Substitutions in a nanobody designed against a DUF86 domain-containing protein

The nanobody covered a mostly helical surface of a DUF86 domain-containing protein from Bacteroidota, along with a neighbouring loop. The patch mixed charged and polar side chains with a few hydrophobic ones. All structures here were computed, and every statement about binding rests on a prediction for the modelled interface, with nothing measured.

Target sequence: MKKNKDSYRYRLEHIIDAMNKIELISKDLSREKFVSDIAAGSAVCYQFLIIGEAIASLPAEMTNQYDYPWYKPRSFRNFLAHEYFGVDLIMVFDTIKKDLPELRQLITMMISDLQK

Starting nanobody: EVQLLESGGGLVQPGGSLRLSCAASGRSISGYLMAWFRQAPGKERELVSEITKDGDTRYADSVKGRFTISRDNSKNTLYLQMNSLKPEDTAVYYCNALRSRGKRVLKYWGQGTLVTVSS

Backbone model:
């Protein structure tokens, strides 16, 4: 059904757009510069909230087609959204460097799979 | 199962060029998202470039305009043309392949090929 594919693609592209913004914001920042740049840190956190929310709203029929720990980006969004404690910007920077590239590859592959 | 073997690394002067190859065996790469990653000593592994099964490409900002990723499905090979090389391009370069089959996300890595850019 064309309607479902267009909706799925839109949601996945929304996630990619947020990832692009994280990469742009964090471009050329060392870990030390990132944790001291409150504006960059806040902007990246906002984009991670967008990513986590978008993933949480993906239909189970989409996520069930891919064996990936979908709970991780959802849990990260929940942690950032509660604001009971200061955000650990070292952990956010590590997420950009270690976890984000893997998730981006998966989302890119999912978009390509829809084009078939 | 896909096995990936990189070649074409070596020592090159700044401003020089190299072409990396990644020969795949076991299965056709035509259904795979293919990528080059690199890791410099003491640094995290980073994406250099990727190419989808449909031919769409993406590049890290640091290599845009200098590097070109391409694939030849008939030869089951991924390429990276590296021009205008700089000392900061020195790293081990890894070939990477990703595909969904059933519910499994299949990811394969090559062993890497060393590129050293030094005068």
């Amino acid at each position: 059904m064309k309607k479902n594919k267009d909706s799925y693609r839109y949601r996945l592209e929304h996630i990619i757009d947020a990832m692009n913004k994280i990469e742009l914001i964090s471009k050329d920042l060392s870990r030390e510069k990132f944790v001291s740049d409150i504006a960059a840190g806040s902007a990246v956190c906002y984009q991670f909230l967008i990513i986590g929310e978008a993933i949480a709203s993906l239909p189970a029929e989409m996520t069930n087609q891919y064996d990936y720990p979908w709970y991780k980006p959802r849990s990260f969004r929940n942690f950032l959204a509660h604001e009971y404690f200061g955000v650990d910007l070292i952990m956010v920077f590590d997420t950009i460097k270690k976890d984000l590239p893997e998730l981006r590859q998966l989302i890119t592959m999912m978009i390509s799979d829809l084009q078939k | 199962e896909v096995q990936l073997l990189e070649s074409g690394g070596g020592l090159v002067q700044p401003g020089g060029s190299l072409r990396l190859s990644c020969a795949a065996s076991g299965r056709s790469i035509s259904g795979y998202l293919m990528a080059w990653f690199r890791q410099a000593p003491g640094k995290e592994r980073e994406l250099v470039s990727e190419i989808t099964k449909d031919g769409d490409t993406r590049y890290a900002d640091s290599v845009k305009g200098r590097f070109t990723i391409s694939r030849d499905n008939s030869k089951n090979t991924l390429y990276l043309q590296m021009n205008s090389l700089k000392p900061e391009d020195t790293a081990v370069y890894y070939c990477n392949a990703l595909r969904s089959r059933g519910k499994r996300v299949l990811k394969y890595w090559g062993q890497g090929t060393l590129v050293t850019v030094s005068s």

Numbering runs sequentially along each chain and follows no antibody scheme. At the start, the binder's CDR3 lay across the target's Gln105 and Met109 and reached the loop at Tyr66 and Asp67. CDR2 met the target's Ser112, Asp113, Glu23 and Arg104, with CDR1 and the framework adding contacts nearby. Each trial made substitutions in the best binder so far, called the template, and was compared with it.

Trial 1, Leu33Asn+Thr52Leu+Arg99Asn, came out far behind in the prediction. The binder's Leu33 had packed on the target's Gln105 and Thr108, while Thr52 and Arg99 only grazed the surface. The variant could not be placed reliably, so losing the leucine's nonpolar packing was only a plausible cause.

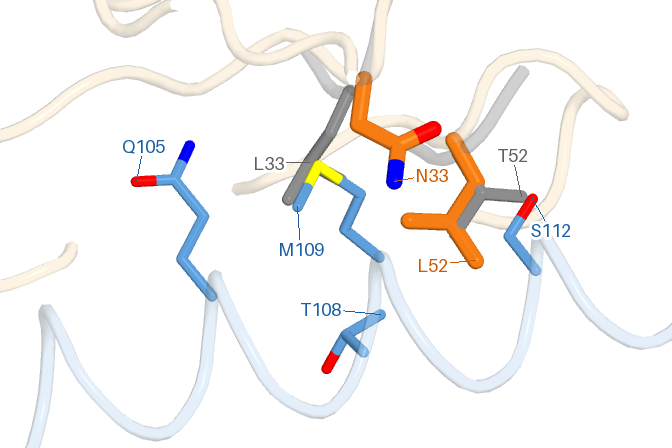
Leu33Asn and Thr52Leu near the target's Gln105, Thr108 and Ser112, with old side chains in gray, new ones in orange and target residues in blue. Throughout, dashed lines are the polar contacts of just the one model drawn; the text goes by what most predictions agree on, which may be fewer bonds.

In trial 2, Arg58His+Ser100Pro+Gly102Ser sent computed binding sharply down. Arg58 had formed a salt bridge with the target's Glu23, Ser100 had rested on its Tyr66 and Met109, and Gly102 had brushed its Gln65. Proline and the loss of glycine could both have restricted CDR3, but no dependable pose emerged to show this.

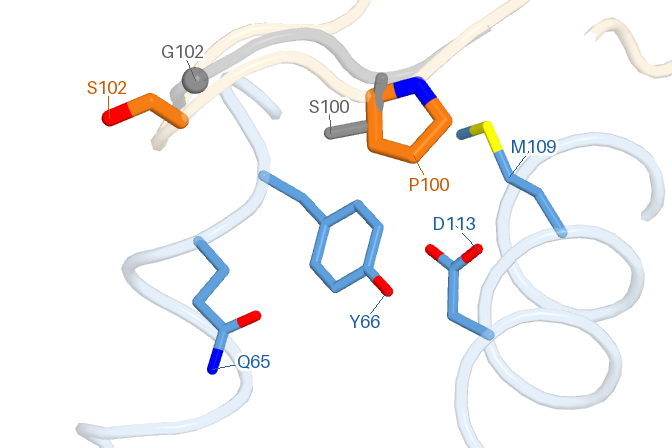
Ser100Pro and Gly102Ser with the target's Gln65, Tyr66, Met109 and Asp113.

Arg58Asp+Ser100Gln, in trial 3, also had a strongly negative predicted effect. Aspartate may have been repelled by the target's Glu23, the arginine's former partner. The binding position was too uncertain to separate that from glutamine's effect beside the target's Tyr66 and Met109.

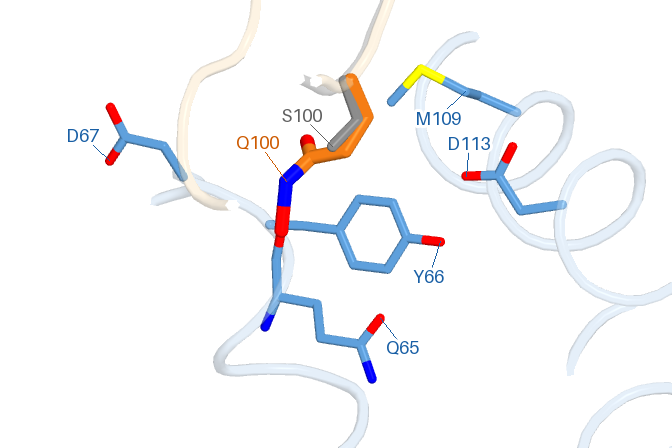
Ser100Gln with the target's Gln65, Tyr66, Asp67, Met109 and Asp113.

With Asp54Asn+Ser100Arg in trial 4, predicted affinity was higher, and this became the template. Asp54 had hydrogen-bonded to the target's Ser112. Asn54 kept that bond and added others to the Ser112 backbone and Gln115, as suits an amide that can both donate and accept. Arg100 still packed on the target's Tyr66, but also hydrogen-bonded to its Gln65 and formed a salt bridge with its Asp113. Elsewhere, the binder's Glu44, Leu47 and Glu50 picked up the target's Lys98, Arg104 and Thr108, respectively, while Val105 left the target's Tyr66. Either substitution could have contributed to the gain.

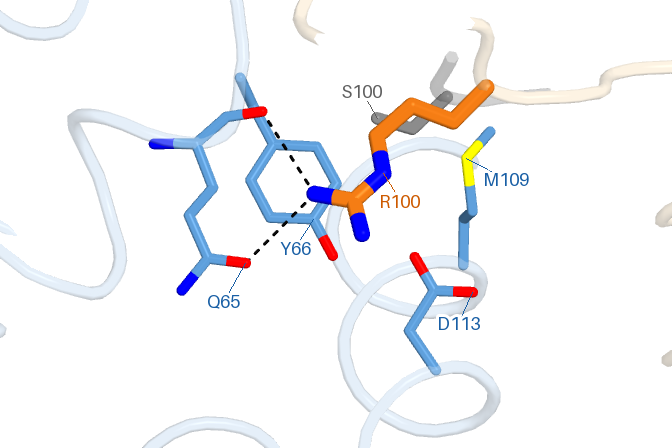
Ser100Arg with the target's Gln65, Tyr66, Met109 and Asp113.

Trial 5 tested Thr52Glu+Asn54Val+Arg99Ser, and predicted affinity was much lower. Valine could not reproduce Asn54's side-chain hydrogen bonds, and glutamate put a charge where Thr52 had packed on the target's Ser112. Both were reasonable suspects, though the complex was too poorly defined to check.

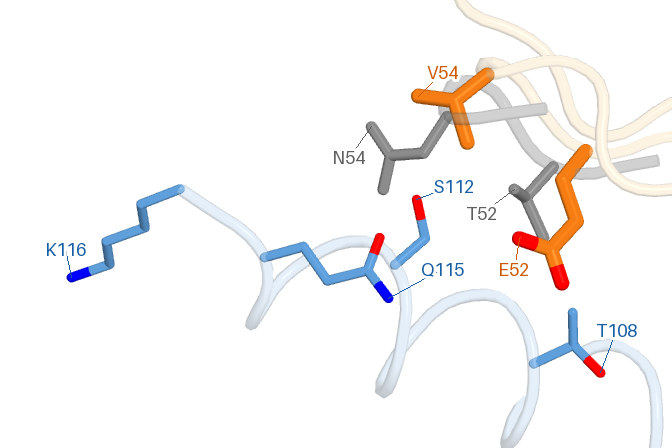
Asn54Val and Thr52Glu with the target's Thr108, Ser112, Gln115 and Lys116.

Arg58Tyr alone came out ahead in the prediction in trial 6 and was carried forward. In the template, Arg58 had hydrogen-bonded to the target's Asn20 and packed on its Arg104, bringing two positive charges together. Tyrosine kept the packing and hydrogen-bonded to the target's Glu23. Relief of repulsion probably helped, together with a ring and hydroxyl able to serve both partners. Histidine and aspartate had fared poorly here, but only alongside other substitutions.

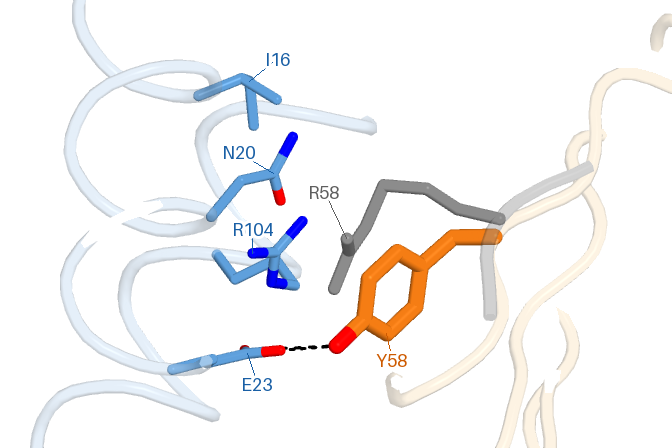
Arg58Tyr with the target's Ile16, Asn20, Glu23 and Arg104.

For Leu98Pro+Lys103His in trial 7, computed binding went down steeply. Leu98 had packed on the target's Gln105, while Lys103 had lain against its Asn64 and Gln65 and paired backbone to backbone with its Asp67. Proline may have distorted CDR3, although no trustworthy pose was available to confirm it.

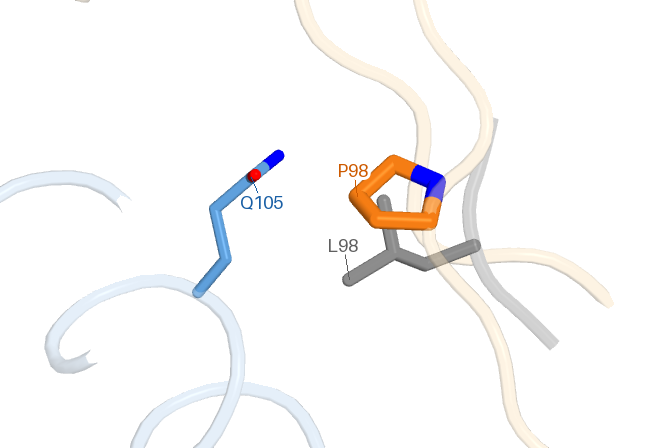
Leu98Pro, laid onto the earlier design's pose, beside the target's Gln105.

Arg104Lys, in trial 8, left predicted affinity essentially unchanged and was not kept. Both binder side chains were positive and made only glancing contact with the target's Asp67, so little changed at the interface.

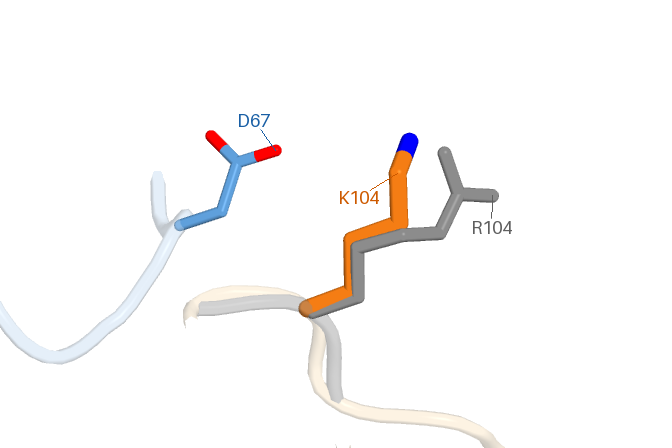
The binder's Arg104Lys beside the target's Asp67.

Trial 9, Gly102Asn, came out level in the prediction, and the template stayed. Asparagine had no lasting contact where glycine had brushed the target's Gln65. The binder's Arg100 gained packing on the target's Met109, while Arg100 and Lys103 lost hydrogen bonds to the backbone of the target's loop, an apparently even trade.

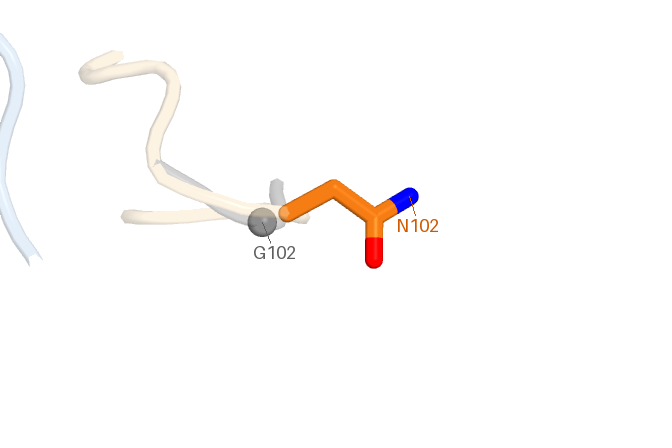
Gly102Asn, with no target residue close enough to be drawn.

In trial 10, Gly31Arg+Gly102Asn+Val105Ile was expected to enhance affinity, and all three entered the template. Position 31 made no stable target contact before or after, and the shifts at Arg100 and Lys103 largely repeated those of trial 9. Ile105 packed on the target's Met109 as valine had, perhaps more snugly with its extra carbon. Since Gly102Asn alone had been neutral, the other substitutions or the combination presumably mattered, but the contacts did not settle which.

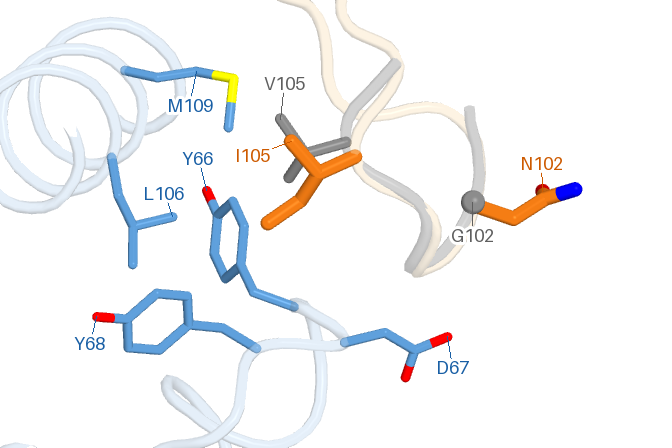
Val105Ile and Gly102Asn with the target's Tyr66, Asp67, Leu106 and Met109.

Asp56Thr made no appreciable difference to computed binding in trial 11 and was left out. Aspartate had only skimmed the target's Gln115 and threonine found no regular partner, consistent with a peripheral position.

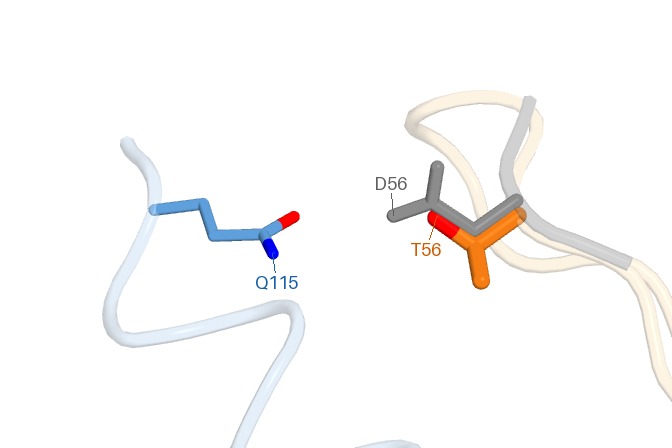
Asp56Thr beside the target's Gln115.

The predicted effect of Arg99Gln+Arg100Tyr in trial 12 was strongly negative. Arg99 had hardly touched the target, but Arg100 had packed on its Tyr66 and Met109 and paired with its Asp113. Tyrosine could not supply that charge, a likely contributor, though the variant had no reliable placement.

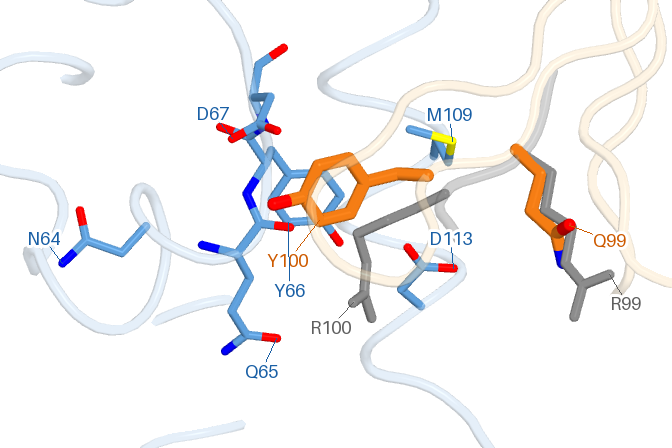
Arg100Tyr and Arg99Gln, laid onto the earlier design's pose, near the target's Gln65, Tyr66, Met109 and Asp113.

Ile105Lys, in trial 13, was expected to reduce affinity greatly. Lysine gained a hydrogen bond to the backbone of the target's Asp67 and a salt bridge with its Glu102, but gave up packing on its Met109. Polar contacts must pay for displaced water, and these apparently could not compensate for the lost hydrophobic fit.

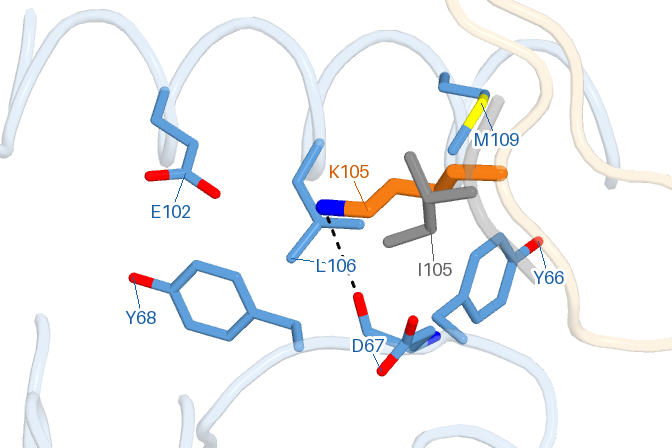
Ile105Lys with the target's Asp67, Glu102, Leu106 and Met109.

Trial 14, Lys53Pro+Arg100Val+Lys103Gly, fell far behind in the prediction. Lys53 and Arg100 had each formed a salt bridge with the target's Asp113, and both bridges disappeared, leaving Pro53 on the target's Met109 and Val100 on its Tyr66. Gly103 preserved the backbone bond to the target's Asp67 but lost packing on its Gln65. Other contacts rearranged too, though leaving Asp113 without these partners was probably costly.

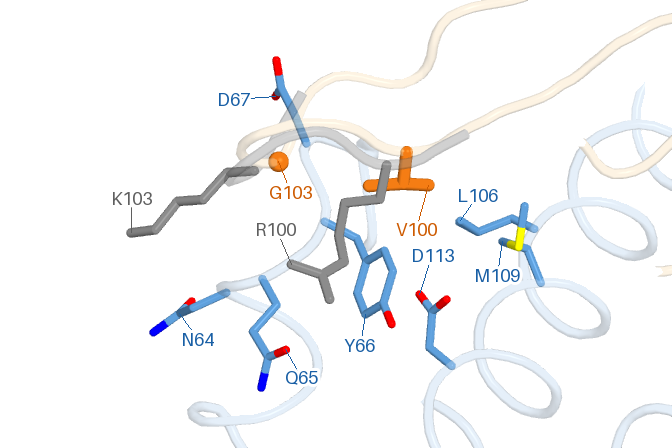
Arg100Val and Lys103Gly with the target's Gln65, Tyr66, Asp67, Met109 and Asp113.

Predicted affinity was much lower with Asn54Asp+Arg100Thr in trial 15. Aspartate only grazed the target's Ser112 and Gln115, where asparagine had made hydrogen bonds. Threonine held on to the target's Tyr66 but lost its Met109 and Asp113, and the binder's Ile105 also slipped off Met109. Both CDR2 and CDR3 thus lost contacts.

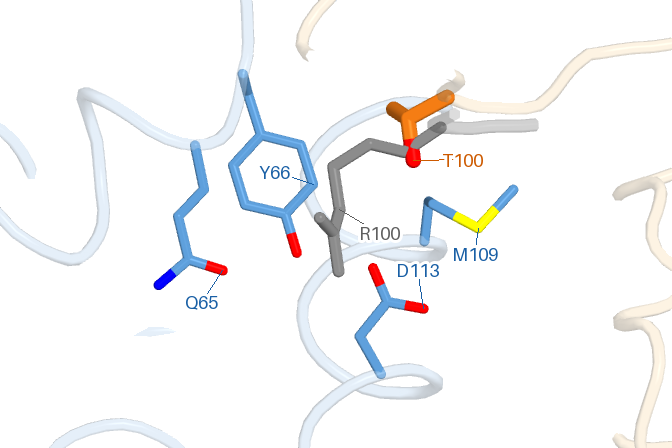
Arg100Thr with the target's Gln65, Tyr66, Met109 and Asp113.

In trial 16, Leu98Asn+Arg100Trp drove computed binding far down. Asparagine replaced a nonpolar side chain that had packed on the target's Gln105 and Met109, and tryptophan offered bulk but no charge for its Asp113. With the pose unresolved, neither could be singled out.

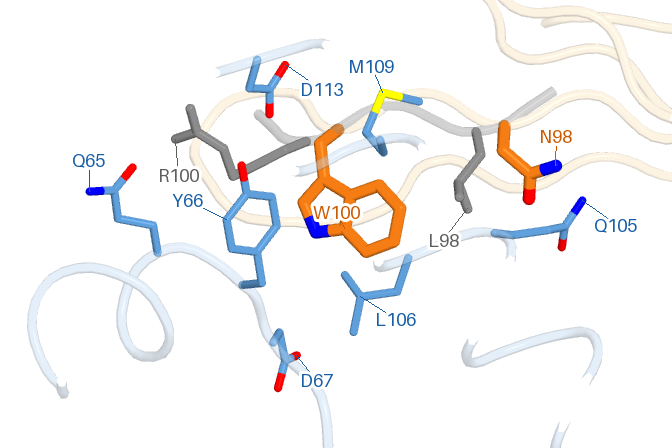
Arg100Trp and Leu98Asn with the target's Tyr66, Gln105, Met109 and Asp113.

Trial 17 made Arg100Thr by itself, and the predicted effect was large and negative. Threonine again packed on the target's Tyr66 without reaching Met109 or Asp113, and the binder's Leu47, Thr52 and Asp61 lost contacts farther away. This substitution was therefore sufficient for a large predicted loss even with Asn54 present. Arginine's length and charge together seemed to help seat the whole binder.

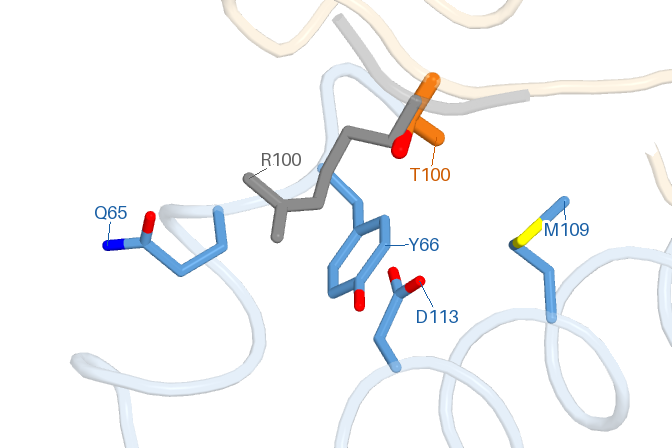
Arg100Thr alone with the target's Gln65, Tyr66, Met109 and Asp113.

The best design overall was the template from trial 10, carrying Gly31Arg+Asp54Asn+Arg58Tyr+Ser100Arg+Gly102Asn+Val105Ile. Its predicted affinity was much higher than that of the start, and its interface was modelled with confidence.

Final nanobody: EVQLLESGGGLVQPGGSLRLSCAASGRSISRYLMAWFRQAPGKERELVSEITKNGDTYYADSVKGRFTISRDNSKNTLYLQMNSLKPEDTAVYYCNALRRRNKRILKYWGQGTLVTVSS

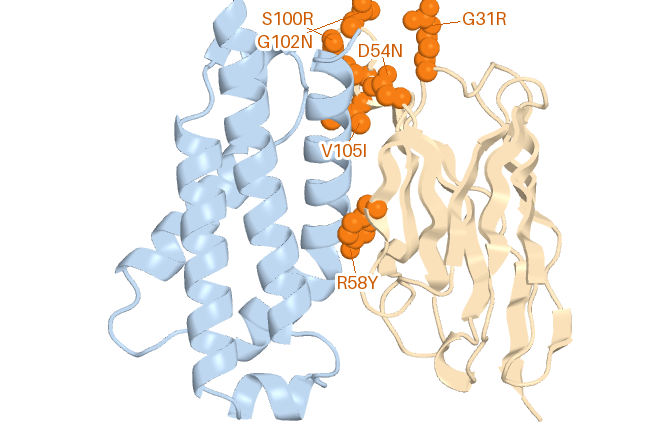
The final complex, with the target in pale blue, the binder in pale orange and side chains that differ from the start as orange spheres.

For this target, the predictions most clearly favored three binder side chains: a long, positive arginine at 100 spanning the target's Tyr66, Met109 and Asp113; a tyrosine at 58 between the target's Glu23 and Arg104; and a hydrophobic residue at 105 against the target's Met109. With less direct evidence, they favored Asn54 for hydrogen bonds to the target's Ser112 and Gln115, Lys53 beside its Asp113, Leu33 and Leu98 on its Gln105, and the backbone pairing of position 103 with its Asp67. Binder positions 56, 102 and 104 tolerated the substitutions tried singly. The predictions argued against short or uncharged replacements for Arg100 and against trading the packing at 105 for a charge, and, more tentatively, against proline in the contacting loops or polar replacements for the two leucines.